# Side-chain swaps in a minibinder against a DUF4258 protein

The target is a bacterial DUF4258 domain-containing protein, possibly a single domain of a longer chain.

Target sequence: MSKNDPFFEILTLLNCTICVTVTYWEIITQIKHPIMKGQEKLVQETLSKPDEIRRSRSDPNVYLFYQFQRPKRWLCAIIRKLNGDGFLITTYPTDAIKEGEILWQK

Starting binder sequence: NFAGDNEDDLTDEQDEADQKFMMVARVILNQPSKFRAAEEAKELVKDLNKEQLDEIVRLMEGYLKIDNSATAIEVYEQLKEVRDAQ

Co-folded model of the target and the binder:
């Protein structure tokens, strides 16, 4: 059915491919972060060309990708990567990078 | 422009619950067996406290407006049971 149709797919800087379905993007943009509606290309840029990647302090399989937009404004895309599989947990703009182990910086 | 939409005031516990909800959503969308999906979802939330489980159940109510499949309903019902057993 159309709810499982792929919406976008992107190879991240961590060498895992993220596939986001139409329904999954609807969950993000209707339930969690409405401001992200229409911003799927910005998410893809953040995952493929981030300015910084940090590992979550609370879950070692969780990675936070940040792309600078302007002072006190970043886009954050959070993925889970386990055994080579990766998926987008969520994405949102933020005014600060969350604390965590820095894994990569541009 | 992203001015005014900001996640800075979420606690670490709220962030964890939000992330676990998105992981549960992925399980529902990708696991064809509703009972396996429910078991996977329960494993994902097993260490969460009552307040975090309450939030996940509330988010699942919103999820069901987008996807009301048998799998989504089974996961929702079993997660309520976990919350209520706390």
């Amino acid at each position: 059915m159309s709810k499982n149709d792929p919406f976008f797919e992107i190879l991240t800087l961590l060498n895992c491919t993220i596939c986001v379905t139409v329904t999954y993007w609807e969950i993000i943009t209707q339930i969690k972060h409405p401001i992200m509606k229409g911003q799927e290309k910005l998410v893809q840029e953040t995952l493929s060309k981030p300015d910084e990647i940090r590992r979550s302090r609370s879950d070692p399989n969780v990675y936070l990708f940040y792309q600078f937009q302007r002072p006190k404004r970043w886009l954050c895309a959070i993925i889970r990567k386990l055994n080579g599989d990766g998926f987008l947990i969520t994405t949102y703009p933020t005014d600060a990078i969350k604390e965590g182990e820095i894994l990569w910086q541009k | 422009n992203f001015a005014g939409d900001n996640e800075d005031d979420l606690t670490d516990e709220q962030d964890e619950a939000d992330q676990k909800f998105m992981m549960v959503a992925r399980v529902i969308l990708n696991q064809p067996s509703k009972f396996r999906a429910a078991e996977e979802a329960k494993e994902l939330v097993k260490d969460l406290n009552k307040e975090q489980l309450d939030e996940i159940v509330r988010l699942m109510e919103g999820y069901l407006k987008i996807d009301n499949s048998a799998t989504a309903i089974e996961v929702y019902e079993q997660l309520k049971e976990v919350r209520d057993a706390q």

The target's site has a helical side, including Tyr24, Ile27, Ile28, Ile31 and Lys32, and strands that contribute Ile78, Phe87, Ile89 and Thr90. A target loop adds the charged residues Asp95, Lys98 and Glu99. The 86-residue binder meets this surface with its N-terminal loop, helix 1 and helix 3.

All structures and binding outcomes here come from computational prediction, and none has been measured. Each design is made from, and compared with, the template: the best design so far. Swaps are always in the binder.

## 1. Gln19 to Leu

Swapping Gln19 to Leu in helix 1 leaves predicted affinity about the same. Glutamine rests against target Ile89, and leucine also reaches Ile78. Binder Glu7, however, loses its contacts with target His33 and Tyr92, which may offset the added hydrophobic packing. The starting design remains the template.

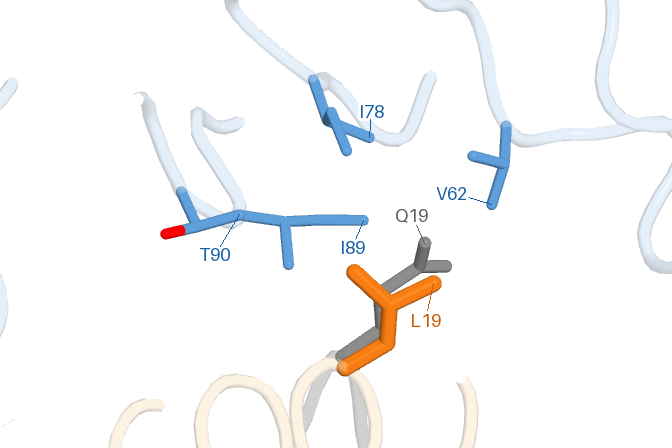
Gln19 to Leu near target Val62, Ile78, Ile89 and Thr90, with the old side chain gray, the new one orange and target residues blue. Here and below, any dashes link polar atoms that lie close in one sampled model; the text counts only contacts that most of the models share.

## 2. Asp15 to Tyr and Ala25 to Leu

Asp15 to Tyr with Ala25 to Leu, both in helix 1, comes out behind in the prediction. Tyrosine trades a salt bridge to target Lys98 for packing against Leu64, Ile78 and Lys98, while leucine presses on target Ile27, which alanine only grazed. The binder shifts, and its Asp8 loses a hydrogen bond to target Thr94. Either the extra bulk or the missing charge could be responsible.

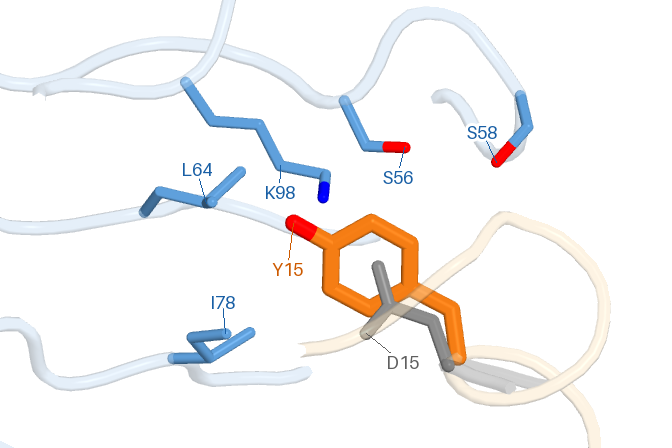
Asp15 to Tyr near target Leu64, Ile78 and Lys98, with the old binder overlaid on the new pose.

## 3. Tyr63 to Trp

Tyr63 to Trp, in helix 3, is expected to reduce affinity. Both rings lie against target Ile27, so the larger one finds no new partner. Binder Ile66 loses its own contact with Ile27, and the hydrogen bond from binder Asp8 to target Thr94 disappears. Tryptophan may crowd its neighbor.

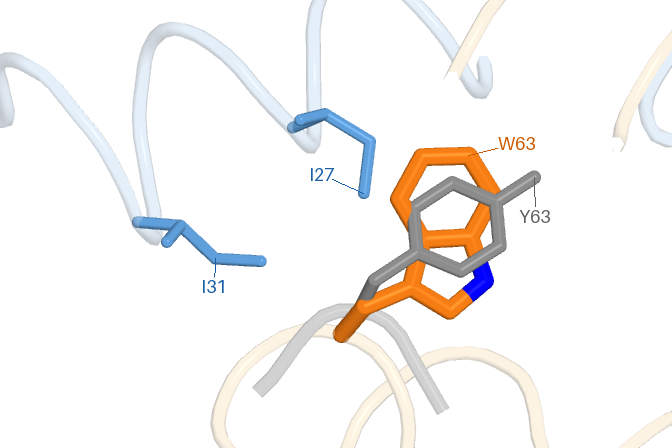
Tyr63 to Trp beside target Ile27 and Ile31.

## 4. Ile66 to Pro

With Ile66 to Pro in helix 3, predicted affinity falls. Isoleucine covers target Glu26, Ile27 and Ile31, whereas proline reaches only Ile31. Binder Glu7 also lets go of target His33 and Tyr92. Proline cannot donate a backbone hydrogen bond, so it may unsettle the helix too.

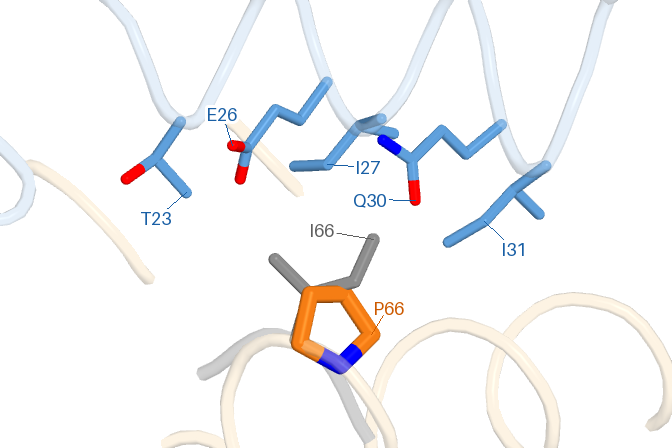
Ile66 to Pro among target Glu26, Ile27, Gln30 and Ile31.

## 5. Asp5 to Trp and Ile66 to Asp

Asp5 to Trp in the loop, paired with Ile66 to Asp, comes out far behind in the prediction. In the template, Asp5 lies against target Ile35 and Pro93. The variant cannot be placed reliably, so its contacts are unknown. A charge facing target Ile27 and Ile31 is plausibly costly, but the two swaps cannot be separated.

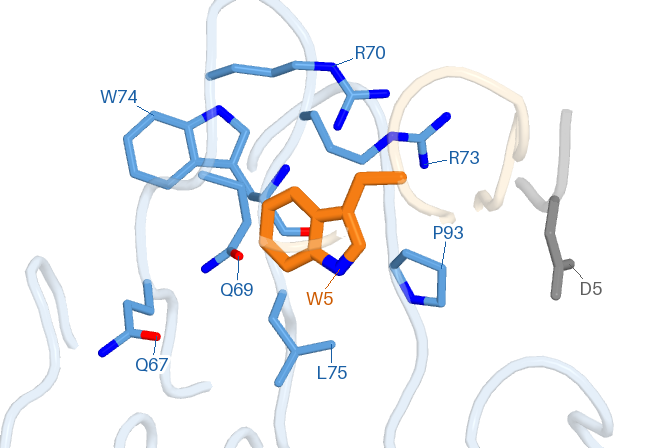
Asp5 to Trp near target Arg73, Leu75 and Pro93, with the variant overlaid on the earlier pose.

## 6. Asp5 to Asn and Asp18 to Leu

Combining Asp5 to Asn with Asp18 to Leu is expected to reduce affinity. Asparagine gives up target Ile35 and Pro93. In helix 1, leucine still touches target Lys32 but cannot form aspartate's salt bridge with it, and the binder shifts. The lost charge pair is a reasonable suspect, though neither swap is tested alone.

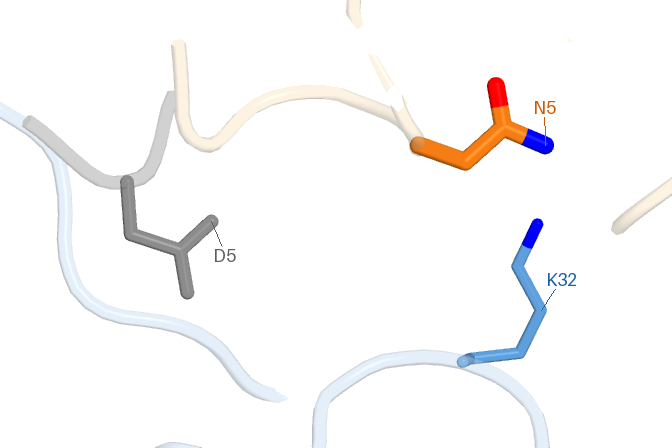
Asp5 to Asn with target Lys32, the old binder overlaid on the new pose.

## 7. Asn6 to Ser

Asn6 to Ser, in the loop, comes out about level in the prediction. Asparagine only brushes target Pro93, Thr94 and Asp95, and serine makes no lasting contact. Binder Asp8 loses its hydrogen bond to target Thr94 here too, so that loss alone probably does not explain designs 2 and 3.

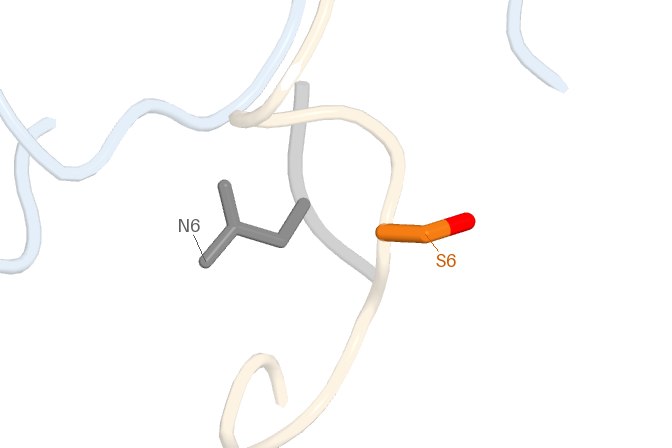
Asn6 to Ser, the old binder overlaid on the new pose, with no target residue near enough to draw.

## 8. Arg26 to Tyr

Arg26 to Tyr, in helix 1, makes little difference to predicted affinity. Tyrosine keeps arginine's contact with target Phe87 and adds Tyr24, while binder Ala25 settles against target Ile27. More contact does not automatically make a better design, and the template stays.

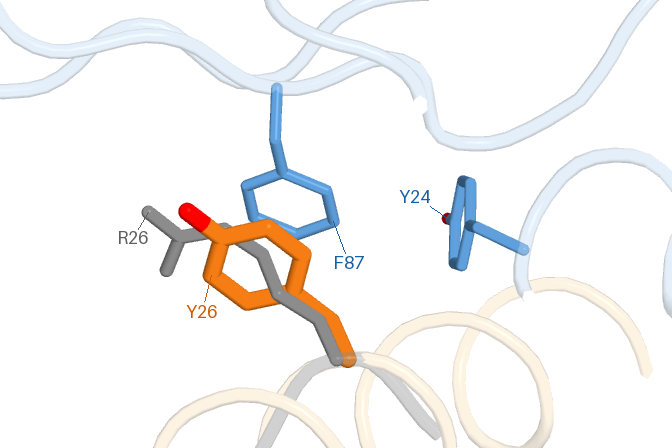
Arg26 to Tyr beside target Tyr24 and Phe87.

## 9. Arg26 to His

Arg26 to His is expected to enhance affinity. Histidine sits against target Phe87 as arginine did, and binder Glu7 loses contact with target Tyr92, so the contacts do not explain the gain. A compact ring may fit here more easily than flexible arginine or larger tyrosine. This design becomes the template.

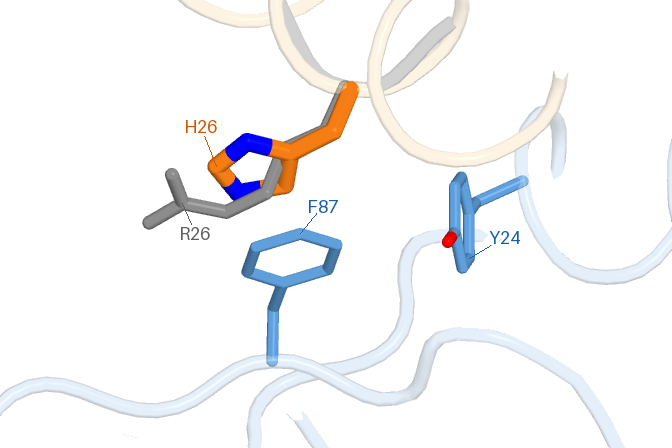
Arg26 to His beside target Tyr24 and Phe87.

## 10. Met22 to Phe

Met22 to Phe, in helix 1, comes out far ahead in the prediction. Methionine lies among target Tyr24, Ile27, Ile28 and Ile89. Phenylalanine keeps the isoleucine contacts, extends to target Lys32 and Thr90, and hydrogen-bonds through its backbone to target Tyr24. The broad, rigid ring probably fills the hydrophobic space between the target's helices and strands more fully. Phe22 joins His26 in the template.

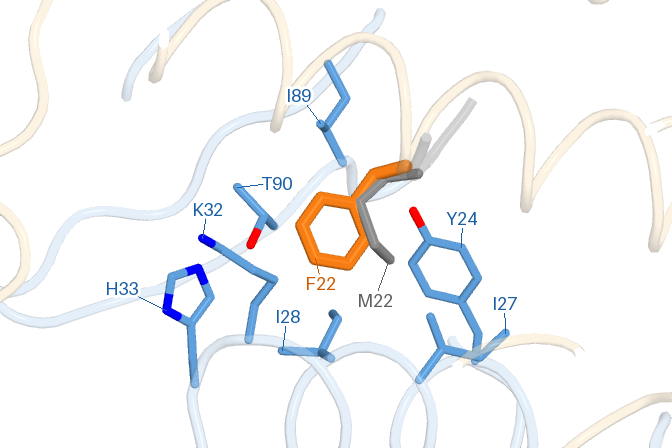
Met22 to Phe among target Tyr24, Ile27, Ile28, Lys32, Ile89 and Thr90.

## 11. Asp5 to Glu

Asp5 to Glu leaves predicted affinity essentially unchanged. In this template aspartate only grazes target Ile35. The longer glutamate rests against it and makes a backbone hydrogen bond to target Arg73. Such contacts may be worth little in a potentially mobile loop, and the swap is not kept.

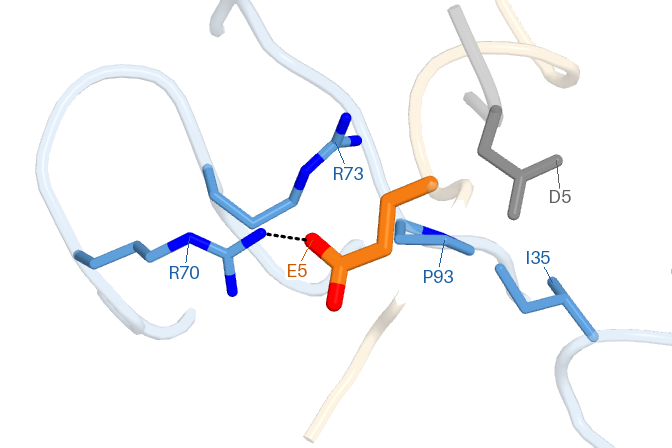
Asp5 to Glu near target Ile35, Arg70, Arg73 and Pro93.

## 12. Asp15 to Lys and Gln19 to Leu

Together, Asp15 to Lys and Gln19 to Leu are expected to enhance affinity. Reversing the charge moves the salt bridge from target Lys98 to Glu99, while leucine only skims target Ile78, Ile89 and Thr90. Binder Asp8 gains packing and a hydrogen bond with target Thr94, although binder Asp12 now sits near the like-charged target Glu99.

Leucine alone was neutral in design 1, which hints at a role for lysine, but that was a different template. Both swaps are carried forward.

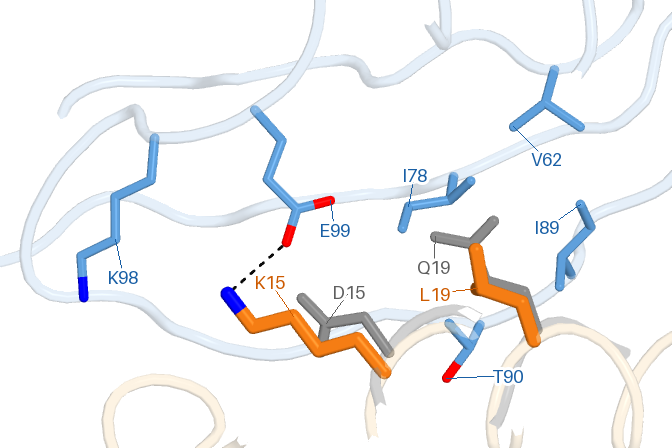
Asp15 to Lys and Gln19 to Leu near target Ile78, Ile89, Lys98 and Glu99.

## 13. Asp5 to Glu

On the updated template, Asp5 to Glu again comes out about even in the prediction. Aspartate now lies against target His33 and Ile35, whereas glutamate merely brushes target Lys32. The same swap has gained contacts once and lost them once without consequence, suggesting that they contribute little.

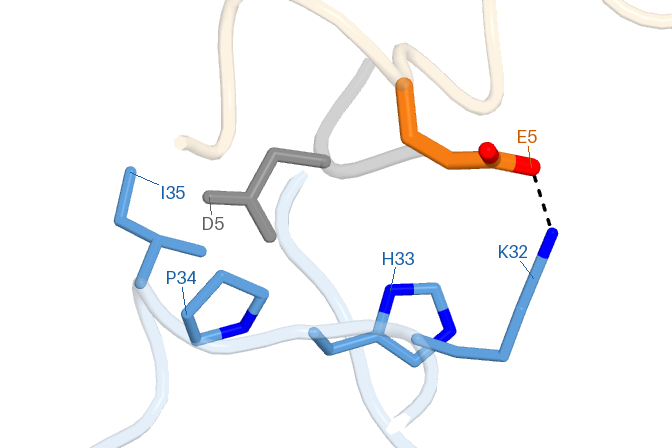
Asp5 to Glu near target Lys32, His33, Pro34 and Ile35.

## 14. Leu19 to Asp

Leu19 to Asp falls behind in the prediction. Aspartate stays in light contact with target Ile89 and Thr90 but no longer reaches Ile78. Since polar glutamine did about as well as leucine earlier, the likely cost is partly burying a charge beside hydrophobic strands.

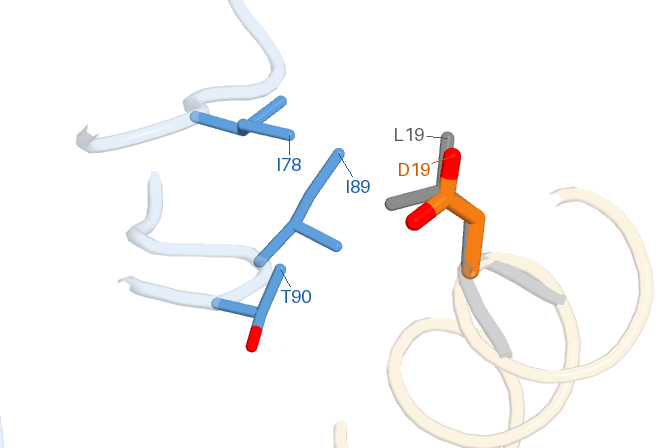
Leu19 to Asp beside target Ile78, Ile89 and Thr90.

## 15. Lys15 to Ala and Leu19 to Phe

Lys15 to Ala with Leu19 to Phe is expected to reduce affinity sharply. Alanine loses the salt bridge to target Glu99 and finds no other partner. Phenylalanine presses on target Val62 and Ile89, and binder Phe22 and Met23 gain contact with target His33 and Ile89, respectively. The added packing does not rescue the design. The missing charge, an oversized ring or both may be to blame.

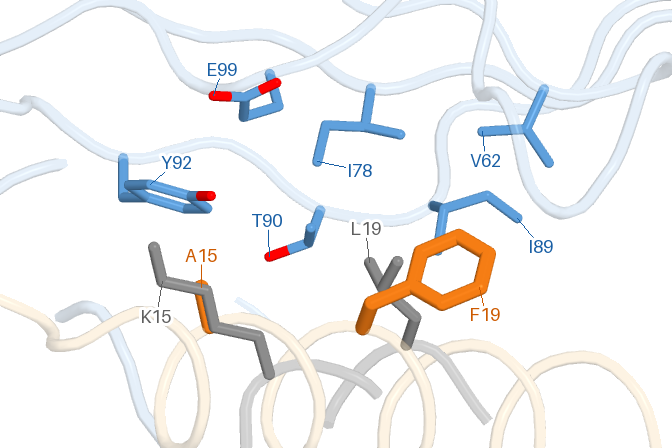
Lys15 to Ala and Leu19 to Phe near target Val62, Ile89 and Glu99.

## 16. Asp5 to Phe

Asp5 to Phe has no clear effect on predicted affinity. The ring leaves target His33 and Ile35 for Pro93, and binder Leu19 settles against target Ile78. This loop position appears to tolerate quite different chemistry, and the template stays.

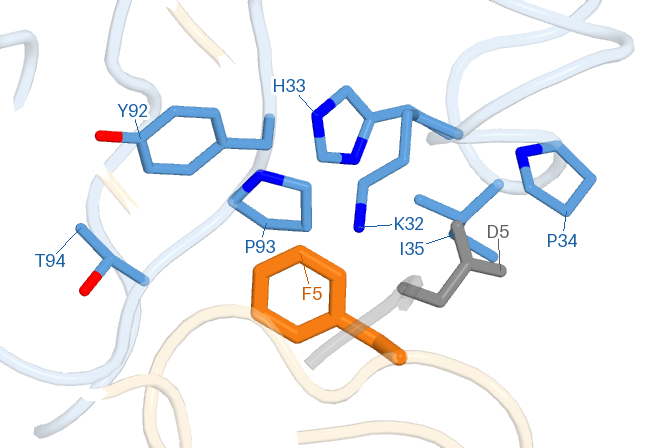
Asp5 to Phe near target His33, Ile35 and Pro93.

## What this target wants

Design 12 is the best overall, far ahead of the start in the prediction. It carries Asp15 to Lys, Gln19 to Leu, Met22 to Phe and Arg26 to His.

Final binder sequence: NFAGDNEDDLTDEQKEADLKFFMVAHVILNQPSKFRAAEEAKELVKDLNKEQLDEIVRLMEGYLKIDNSATAIEVYEQLKEVRDAQ

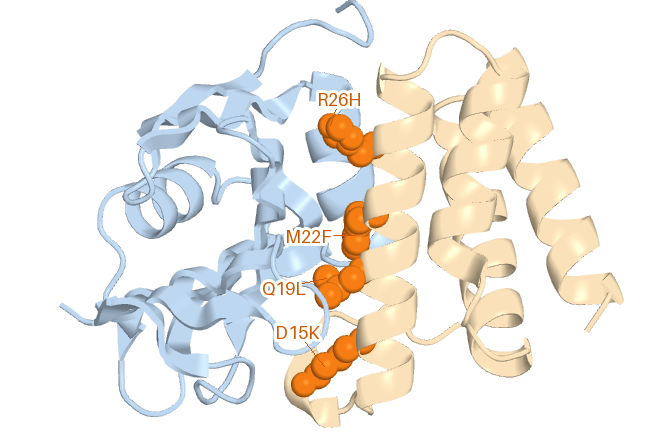
The final complex, with the target pale blue, the binder pale orange and side chains that differ from the start as orange spheres.

The predictions favor a hydrophobic center on helix 1, above all phenylalanine at binder position 22, spanning target Ile27, Ile28 and Ile89. Binder Phe21, Tyr63 and Ile66 cover the adjoining patch around target Ile27 and Ile31. At position 26, beside target Phe87, histidine is preferred to arginine or tyrosine.

Around this center, the favored design pairs binder Lys15 with target Glu99 and binder Asp18 with target Lys32, though the evidence for both comes from double swaps. Position 19 suits an uncharged, medium-sized side chain. Loop positions 5 and 6 show little preference among the single swaps tried.

The predictions argue against aspartate at 19, tryptophan at 63 and proline at 66. Less certainly, they also disfavor aspartate at 66 and giving up either salt bridge for hydrophobic bulk.